Designing a minibinder against an archaeal Roadblock/LAMTOR2 protein

An asparagine stands on a helical face of this archaeal Roadblock/LAMTOR2 domain-containing protein, a small polar residue leading into a strip of alanine, methionine, leucine and isoleucine. A 69-residue minibinder lays two helices along that face. All structures and binding outcomes described here are predicted by computation, and none is measured.

Target sequence: MKPENIVKIIEANVGKLAVEAIYVIDTSFKIWASKGEIKGDILGYYRKFPLATMNVGSLVHDKKSFLIKTTERTGVIVVMKEEHHTMMAAANLKNRINALSEMYKLDKIVEILEKEGKS

Starting binder: MSLREKRKREAEELVREIRRNIKDLKRDFYENTIGYLSPEEVEEVEEMFRELEERLENVAERVDRVFNS

A model of the two together, with the target as the first chain:
Amino acid sequence: MKPENIVKIIEANVGKLAVEAIYVIDTSFKIWASKGEIKGDILGYYRKFPLATMNVGSLVHDKKSFLIKTTERTGVIVVMKEEHHTMMAAANLKNRINALSEMYKLDKIVEILEKEGKS
Amino acid sequence: MSLREKRKREAEELVREIRRNIKDLKRDFYENTIGYLSPEEVEEVEEMFRELEERLENVAERVDRVFNS
């Protein structure tokens, strides 16, 4: 999935009008796609968290923003316009990311079944 | 151990893992998350869980049919 498509998916799940910024990052905090102003203080704050070892679907938050691990190699920082929207947005996105992770595992089972049918 | 037996074990272990993980996700949702969400958002998450559970049971049935019939 292209990084810019990830931004669009995050906007749809969090609410386009409620979001101030989105940063799609790798585990070295390199930005691969973004929306909104890139804020060094927010990136600096989240660099202290061990993104590389965080479980997929886990998150950390601060006032108007949160960081969520989206894949084994990627995370997303979302900055909200209003502080009181942050936990609602984080909760929604966490649920969706975790469900997608289980759907991926179901796809792996289907692959096993298809291999057995061919052997 | 045969290739078929390895595939059976792997598939059955994944089914158990996914079932446990969905149970844990639902518990976390109702205990820690639901209070932040509107009724519409709760329904969306519940629909997502239903779809995930339906897919799991369909896949689990296929695993049983392929390996235990």
């Amino acid at each position: 999935m292209k990084p810019e498509n990830i931004v669009k998916i995050i906007e749809a799940n969090v609410g386009k009008l409620a979001v101030e910024a989105i940063y799609v990052i790798d585990t070295s905090f390199k930005i691969w796609a973004s929306k909104g102003e890139i804020k060094g203080d927010i990136l600096g704050y989240y660099r202290k968290f061990p993104l590389a070892t965080m479980n997929v679907g886990s998150l950390v938050h601060d006032k108007k923003s949160f960081l969520i691990k989206t894949t084994e190699r990627t995370g997303v920082i979302v900055v909200m316009k209003e502080e009181h929207h942050t936990m609602m947005a984080a909760a929604n996105l966490k649920n969706r990311i975790n469900a997608l992770s289980e759907m991926y595992k179901l796809d792996k089972i289907v692959e096993i079944l298809e291999k057995e049918g061919k052997s | 151990m045969s290739l078929r037996e390895k595939r059976k074990r792997e598939a059955e272990e994944l089914v158990r893992e996914i079932r446990r993980n969905i149970k844990d996700l639902k518990r976390d949702f109702y205990e820690n998350t639901i209070g932040y969400l509107s009724p519409e958002e709760v329904e969306e998450v519940e629909e997502m869980f239903r779809e995930l559970e339906e897919r799991l049971e369909n896949v689990a049935e296929r695993v049983d049919r392929v390996f235990n019939s």

The asparagine is the target's Asn95, and the site runs from Met87 to Glu116, with several charged residues flanking its nonpolar strip. Residues numbered above 69 always belong to the target, and lower numbers belong to the binder unless stated otherwise. Each variant is built on, and compared with, the current lead, which is initially the starting binder.

1. R7Y sends computed binding sharply down. Arg7, in helix 1, lies against the target's Ile112, Lys115 and Glu116, forms a salt bridge with Glu116, and hydrogen-bonds to Ser119 and the Lys115 backbone. With tyrosine, the binder cannot be placed reliably, so there are no new contacts to read. A rigid aromatic ring may fit poorly at this polar end of the site. The edit is dropped.

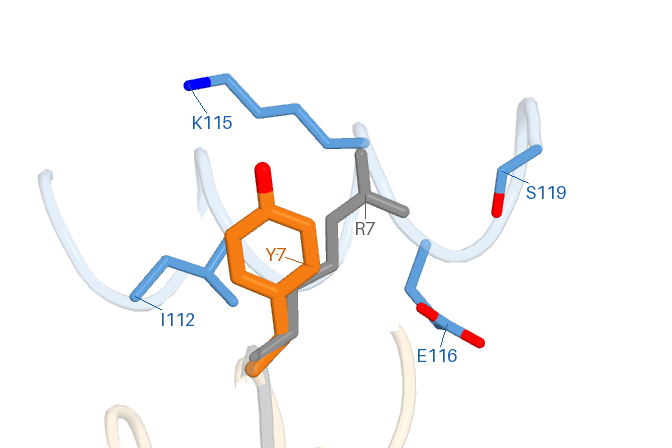
R7Y, laid onto the earlier design's pose, near the target's Ile112, Lys115, Glu116 and Ser119, with the old side chain gray, the new one orange and target residues blue. Here and below, any dashes link polar atoms that lie close in one sampled model; the text counts only contacts that most of the models share.

2. With V45I, computed binding goes up. Both valine and isoleucine at this helix 2 position rest on the target's Asn95, and the binder's Thr33 now gains a hydrogen bond to that same asparagine. The extra carbon plausibly gives a snugger fit around Asn95, which helps line up its polar partner. This variant becomes the current lead.

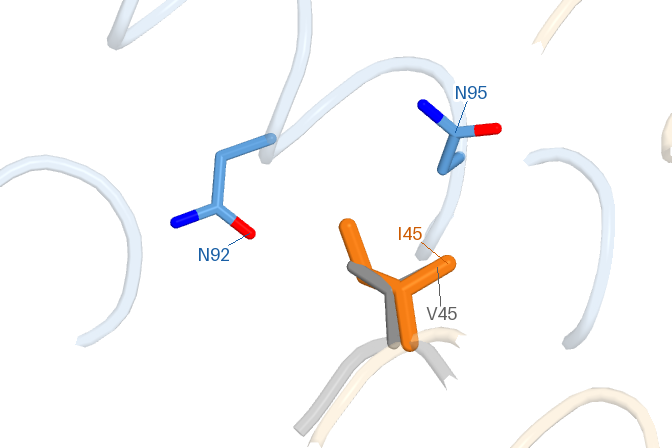
V45I beside the target's Asn92 and Asn95.

3. M48W lowers computed binding. Met48, in helix 2, spans the target's Asn95, Arg96 and Ala99, whereas tryptophan reaches only the first two. The Thr33 hydrogen bond also disappears, as does the packing of Tyr36 on Ala91 and Leu37 on Asn92. Flexible methionine can follow a surface, while the broad indole probably props the neighboring residues away from it. Met48 stays.

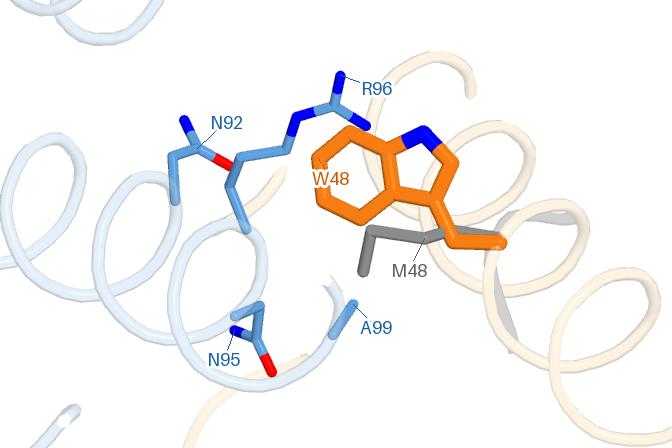
M48W with the target's Asn92, Asn95, Arg96 and Ala99.

4. Computed binding rises with I18V/T33S/Y36L, three reductions in size along helix 1. Val18 still meets the target's Lys105 and Leu106, Ser33 keeps the hydrogen bond to Asn95 but gives up contact with Ala91, and Leu36 covers Met87 and Ala91 as tyrosine did. In helix 2, Glu41 gains packing on Asn92, Ile45 on Arg96 and Met48 on Leu100, although Val59 leaves Leu106. Smaller side chains may let the helices settle closer, but no single edit can be credited. All three enter the current lead.

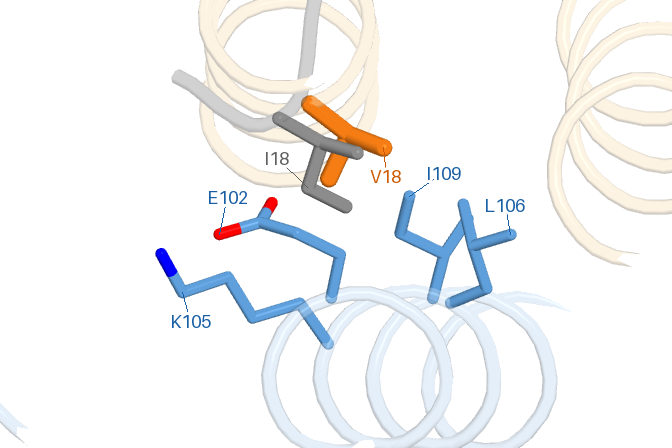
I18V among the target's Glu102, Lys105, Leu106 and Ile109.

5. L52I leaves computed binding about level. In the middle of helix 2, isoleucine touches the same target residues as leucine: Ala99, Glu102 and Met103. Nearby, Glu51 picks up a contact with Met103 as Arg55 loses one. This patch seems to accept either aliphatic shape, and the current lead keeps Leu52.

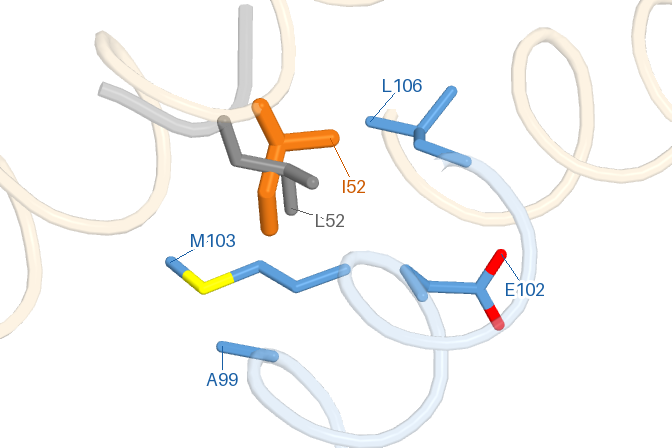
L52I facing the target's Ala99, Glu102, Met103 and Leu106.

6. F29L makes little difference to computed binding. The Phe29 ring, in helix 1, lies against the target's Asn95, which leucine only grazes. Ala99 meanwhile exchanges one binder partner, Leu52, for another, Phe49. The ring itself therefore appears dispensable, but with nothing gained the edit is not kept.

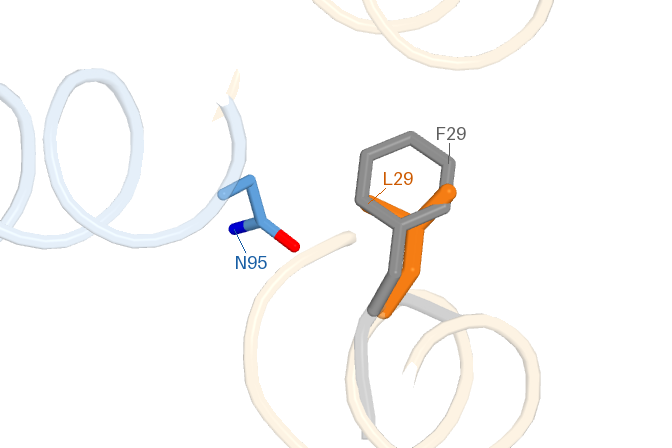
F29L next to the target's Asn95.

7. Under I45Q/R65F/V66E, all in helix 2, computed binding goes down. Gln45 gives up isoleucine's packing on Asn95 and only brushes Arg96 and the target's Ala12 and Asn13. Position 65 has no lasting target contact with either side chain. Glu66 still meets Leu113 and Glu116, but brings a negative charge close to the latter. Phe29 and Ser33 also lose Asn95, and Leu36 loses Ala91. Poorer packing and charge repulsion are both plausible causes, and the variant is set aside.

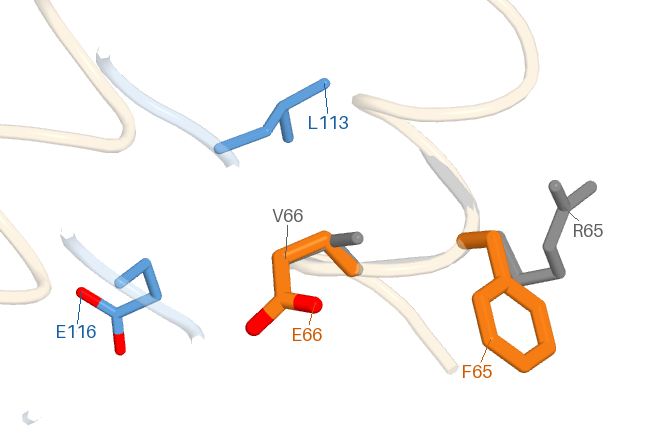
V66E and R65F near the target's Leu113 and Glu116, with the old binder laid onto the new pose.

8. L37S brings a large fall in computed binding. Leu37 sits in the loop between the helices and covers the target's Ala91 and Asn92. Serine replaces that packing with a hydrogen bond to Asn92, and Phe29, Ser33 and Ile45 all lose their contacts with Asn95. The leucine apparently seats this whole end of the binder, a job that an added hydrogen bond does not take over. Leu37 is retained.

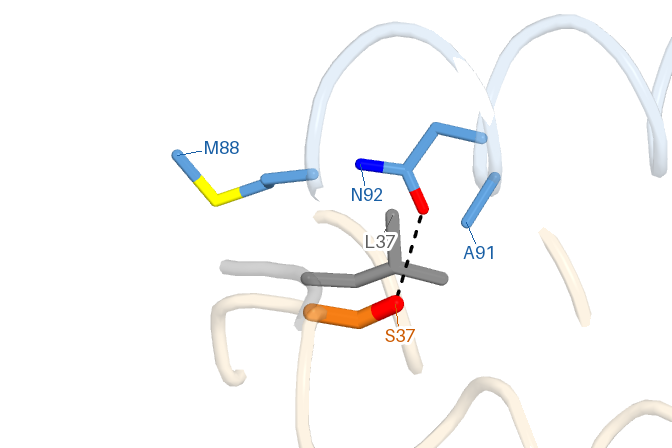
L37S with the target's Met88, Ala91 and Asn92.

9. Computed binding holds roughly steady with V66Y. Near the end of helix 2, valine contacts the target's Leu113 and Glu116, while tyrosine contacts Leu113 alone. There is probably enough open space at this edge for a ring to fit without adding anything useful. The current lead is unchanged.

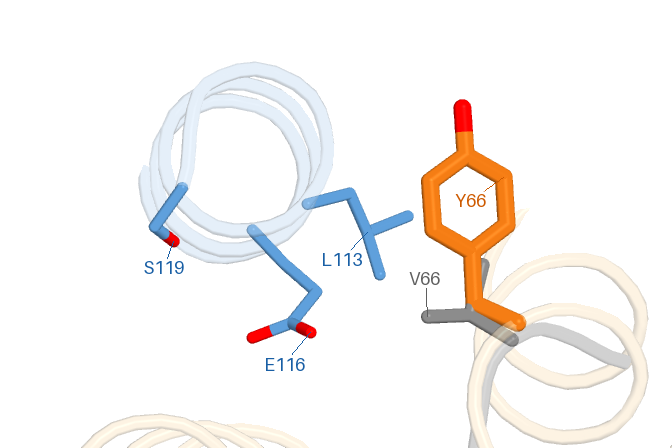
V66Y near the target's Leu113, Glu116 and Ser119.

10. After R7G, computed binding is about the same. Glycine only just reaches the target's Ile112, so arginine's packing and its salt bridge with Glu116 are gone. Exposed salt bridges often contribute little, because water competes for both charges, and the binder's Arg4 also pairs with Glu116. This suggests that the trouble in variant 1 comes from adding tyrosine more than from removing arginine. Arg7 remains in the current lead.

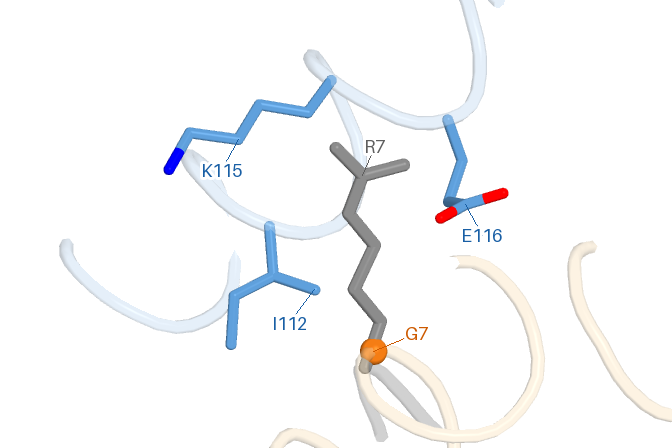
R7G beside the target's Ile112, Lys115 and Glu116.

11. V18L/S33H/L36Y takes computed binding down. These larger helix 1 residues keep their target partners: Lys105 and Leu106 for Leu18, Asn95 for His33, and Met87 and Ala91 for Tyr36. His33 even adds packing on Ala91 and Lys94. Elsewhere some contacts form, but the salt bridge from Asp28 to Lys94 breaks, Leu52 leaves Ala99 and Phe67 leaves Leu113. Read alongside variant 4, the result suggests that this trio of positions prefers less bulk overall. None of the edits is kept.

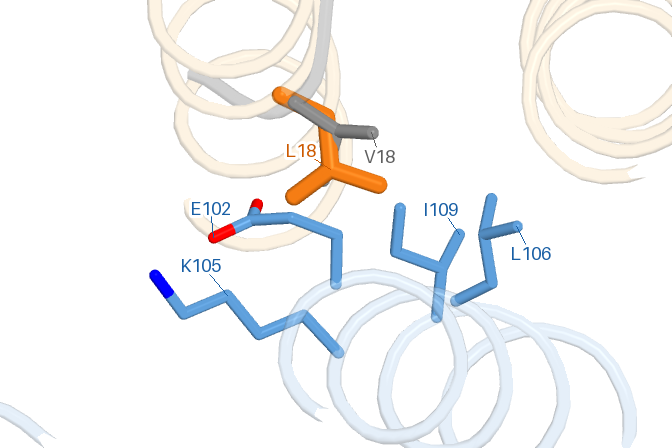
V18L with the target's Glu102, Lys105, Leu106 and Ile109.

12. Computed binding drops steeply with A11Y/F49L/L52F. In helix 1, Tyr11 extends alanine's contact with the target's Ile112 to Leu113. In helix 2, position 49 stays marginal to the interface, and Phe52 trades Ala99 for Leu106. Despite a few gains elsewhere, Arg4 loses its packing and salt bridge with Glu116, and Arg7 comes off Ile112. The new rings may wedge the start of helix 1 away from the target, though removing Phe49 could also disturb the binder's own packing. The variant is discarded.

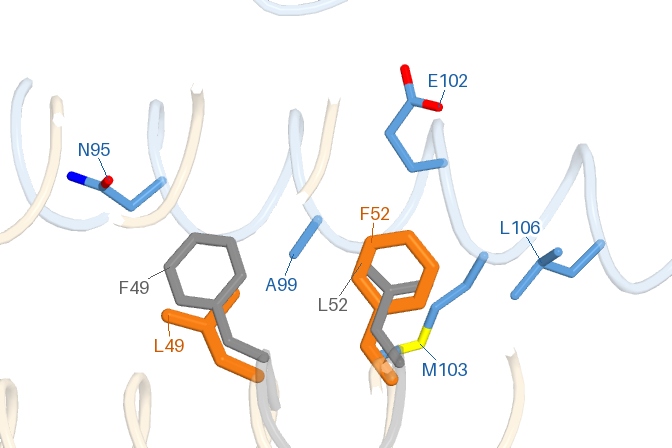
L52F and F49L with the target's Asn95, Ala99, Glu102, Met103 and Leu106.

13. For F29I, computed binding goes far down. Isoleucine still touches the target's Asn95, yet Leu37 loses Ala91, Glu41 loses its packing on Asn92, and Ile45 loses Arg96. Since leucine is tolerated here in variant 6, the missing ring is an unlikely explanation. Isoleucine branches right beside the backbone, which may shift how the helices sit together near the loop. Phe29 stays.

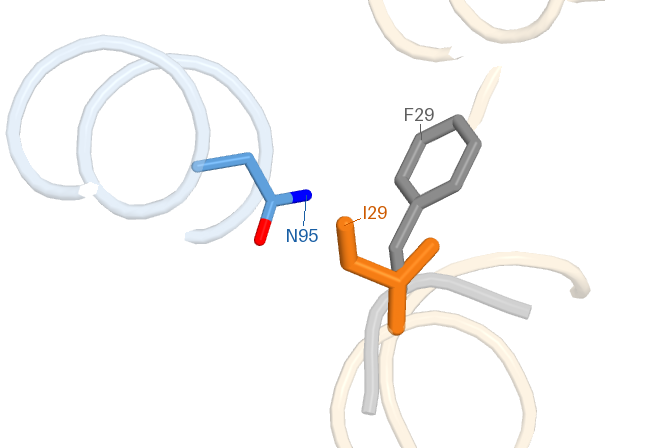
F29I against the target's Asn95.

14. L56I produces no appreciable change in computed binding. Either side chain reaches from helix 2 to the target's Leu106, and the other contacts are undisturbed. As at position 52, a nonpolar group of this size seems to suffice regardless of where it branches. The current lead keeps Leu56.

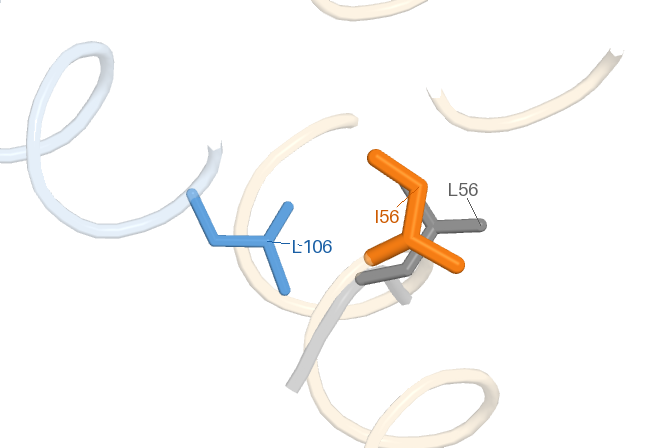
L56I against the target's Leu106.

15. With L36A/L37N/I45V, computed binding falls a long way. Ala36 touches the target's Met88 in place of Met87 and Ala91, Asn37 swaps leucine's packing for a hydrogen bond to Asn92, and Val45 hardly reaches Asn95. Also lost are the Ser33 hydrogen bond to Asn95, the Glu41 packing on Asn92 and the Glu44 salt bridge with Arg96. The edits act together, but variants 2 and 8 support the inference that this region needs substantial aliphatic side chains. All three are dropped.

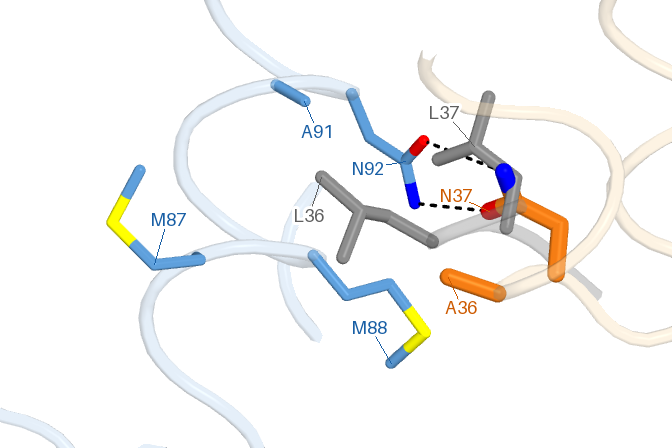
L37N and L36A with the target's Met87, Met88, Ala91 and Asn92.

16. L25Y/E44Q/I45W drives computed binding strongly down. In helix 1, Tyr25 keeps leucine's contact with the target's Asn98 and adds Ala99, Glu102 and a backbone hydrogen bond with Asn95. In helix 2, Gln44 gives up the salt bridge with Arg96, while Trp45 spreads over Asn92, Asn95, Arg96 and the target's Asn13. However, Phe29 and Ser33 lose Asn95, and Asp28 loses Lys94. The rings appear to make their contacts at the expense of the existing fit, although the lost charge may also matter. The current lead stands.

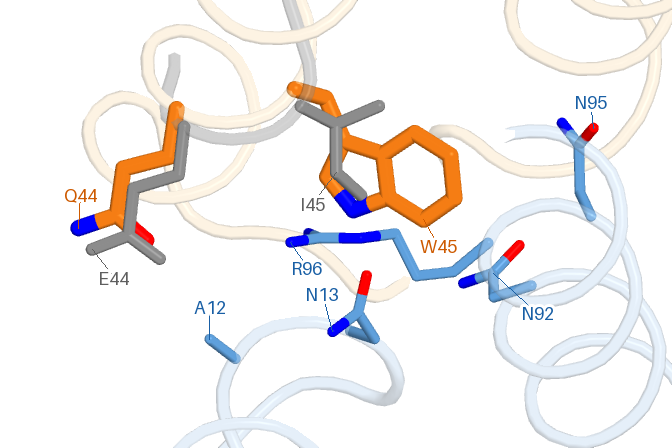
I45W and E44Q with the target's Ala12, Asn13, Asn92, Asn95 and Arg96, the old binder laid onto the new pose.

17. Computed binding declines with V18L/N21E/M48V. Leu18 adds the target's Glu102 to its partners. Glu21, also in helix 1, replaces asparagine's hydrogen bond to Glu102 with a close like charge, and forms a salt bridge with Lys105 as Glu17 loses its own. Val48 scarcely reaches Ala99, where methionine covers Arg96, Ala99 and Leu100, and Glu41 comes away from Asn92. Repulsion and lost packing could each contribute, and the edits are not carried forward.

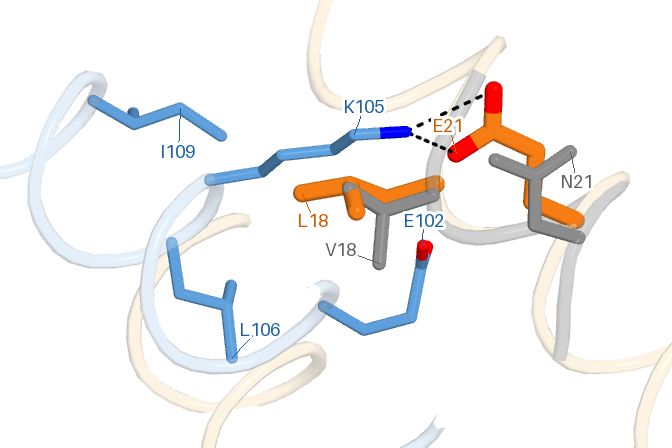
V18L and N21E with the target's Glu102, Lys105, Leu106 and Ile109.

The best design overall is variant 4, which differs from the start by I18V/T33S/Y36L/V45I. Its computed binding is far above that of the starting binder, and its interface is predicted with confidence.

Final binder: MSLREKRKREAEELVREVRRNIKDLKRDFYENSIGLLSPEEVEEIEEMFRELEERLENVAERVDRVFNS

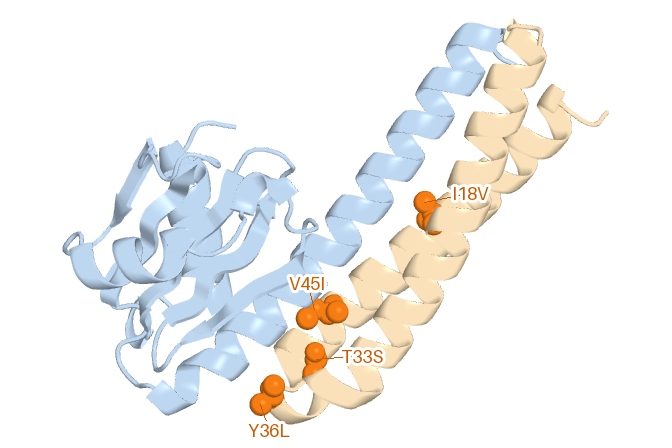
The whole final complex, with the target pale blue, the binder pale orange and the side chains that differ from the start as orange spheres.

The predictions favor, above all, a close fit around the target's Ala91, Asn92, Asn95 and Arg96. They point to leucine at binder position 37, isoleucine at 45, flexible methionine at 48, and phenylalanine or leucine at 29. A small hydrogen-bond donor at 33 serves Asn95, with Ser33, Val18 and Leu36 favored as a set.

Along the nonpolar strip from Ala99 to Leu113, the predictions accept leucine or isoleucine at 52 and 56, while the peripheral positions 7 and 66 tolerate glycine and tyrosine respectively. They disfavor a small polar residue at 37, isoleucine at 29, tyrosine at 7 and tryptophan at 48. With less certainty, because those edits come in groups, they also argue against large rings at 11, 25, 45 and 52, and against acidic side chains facing the target's Glu102 or Glu116.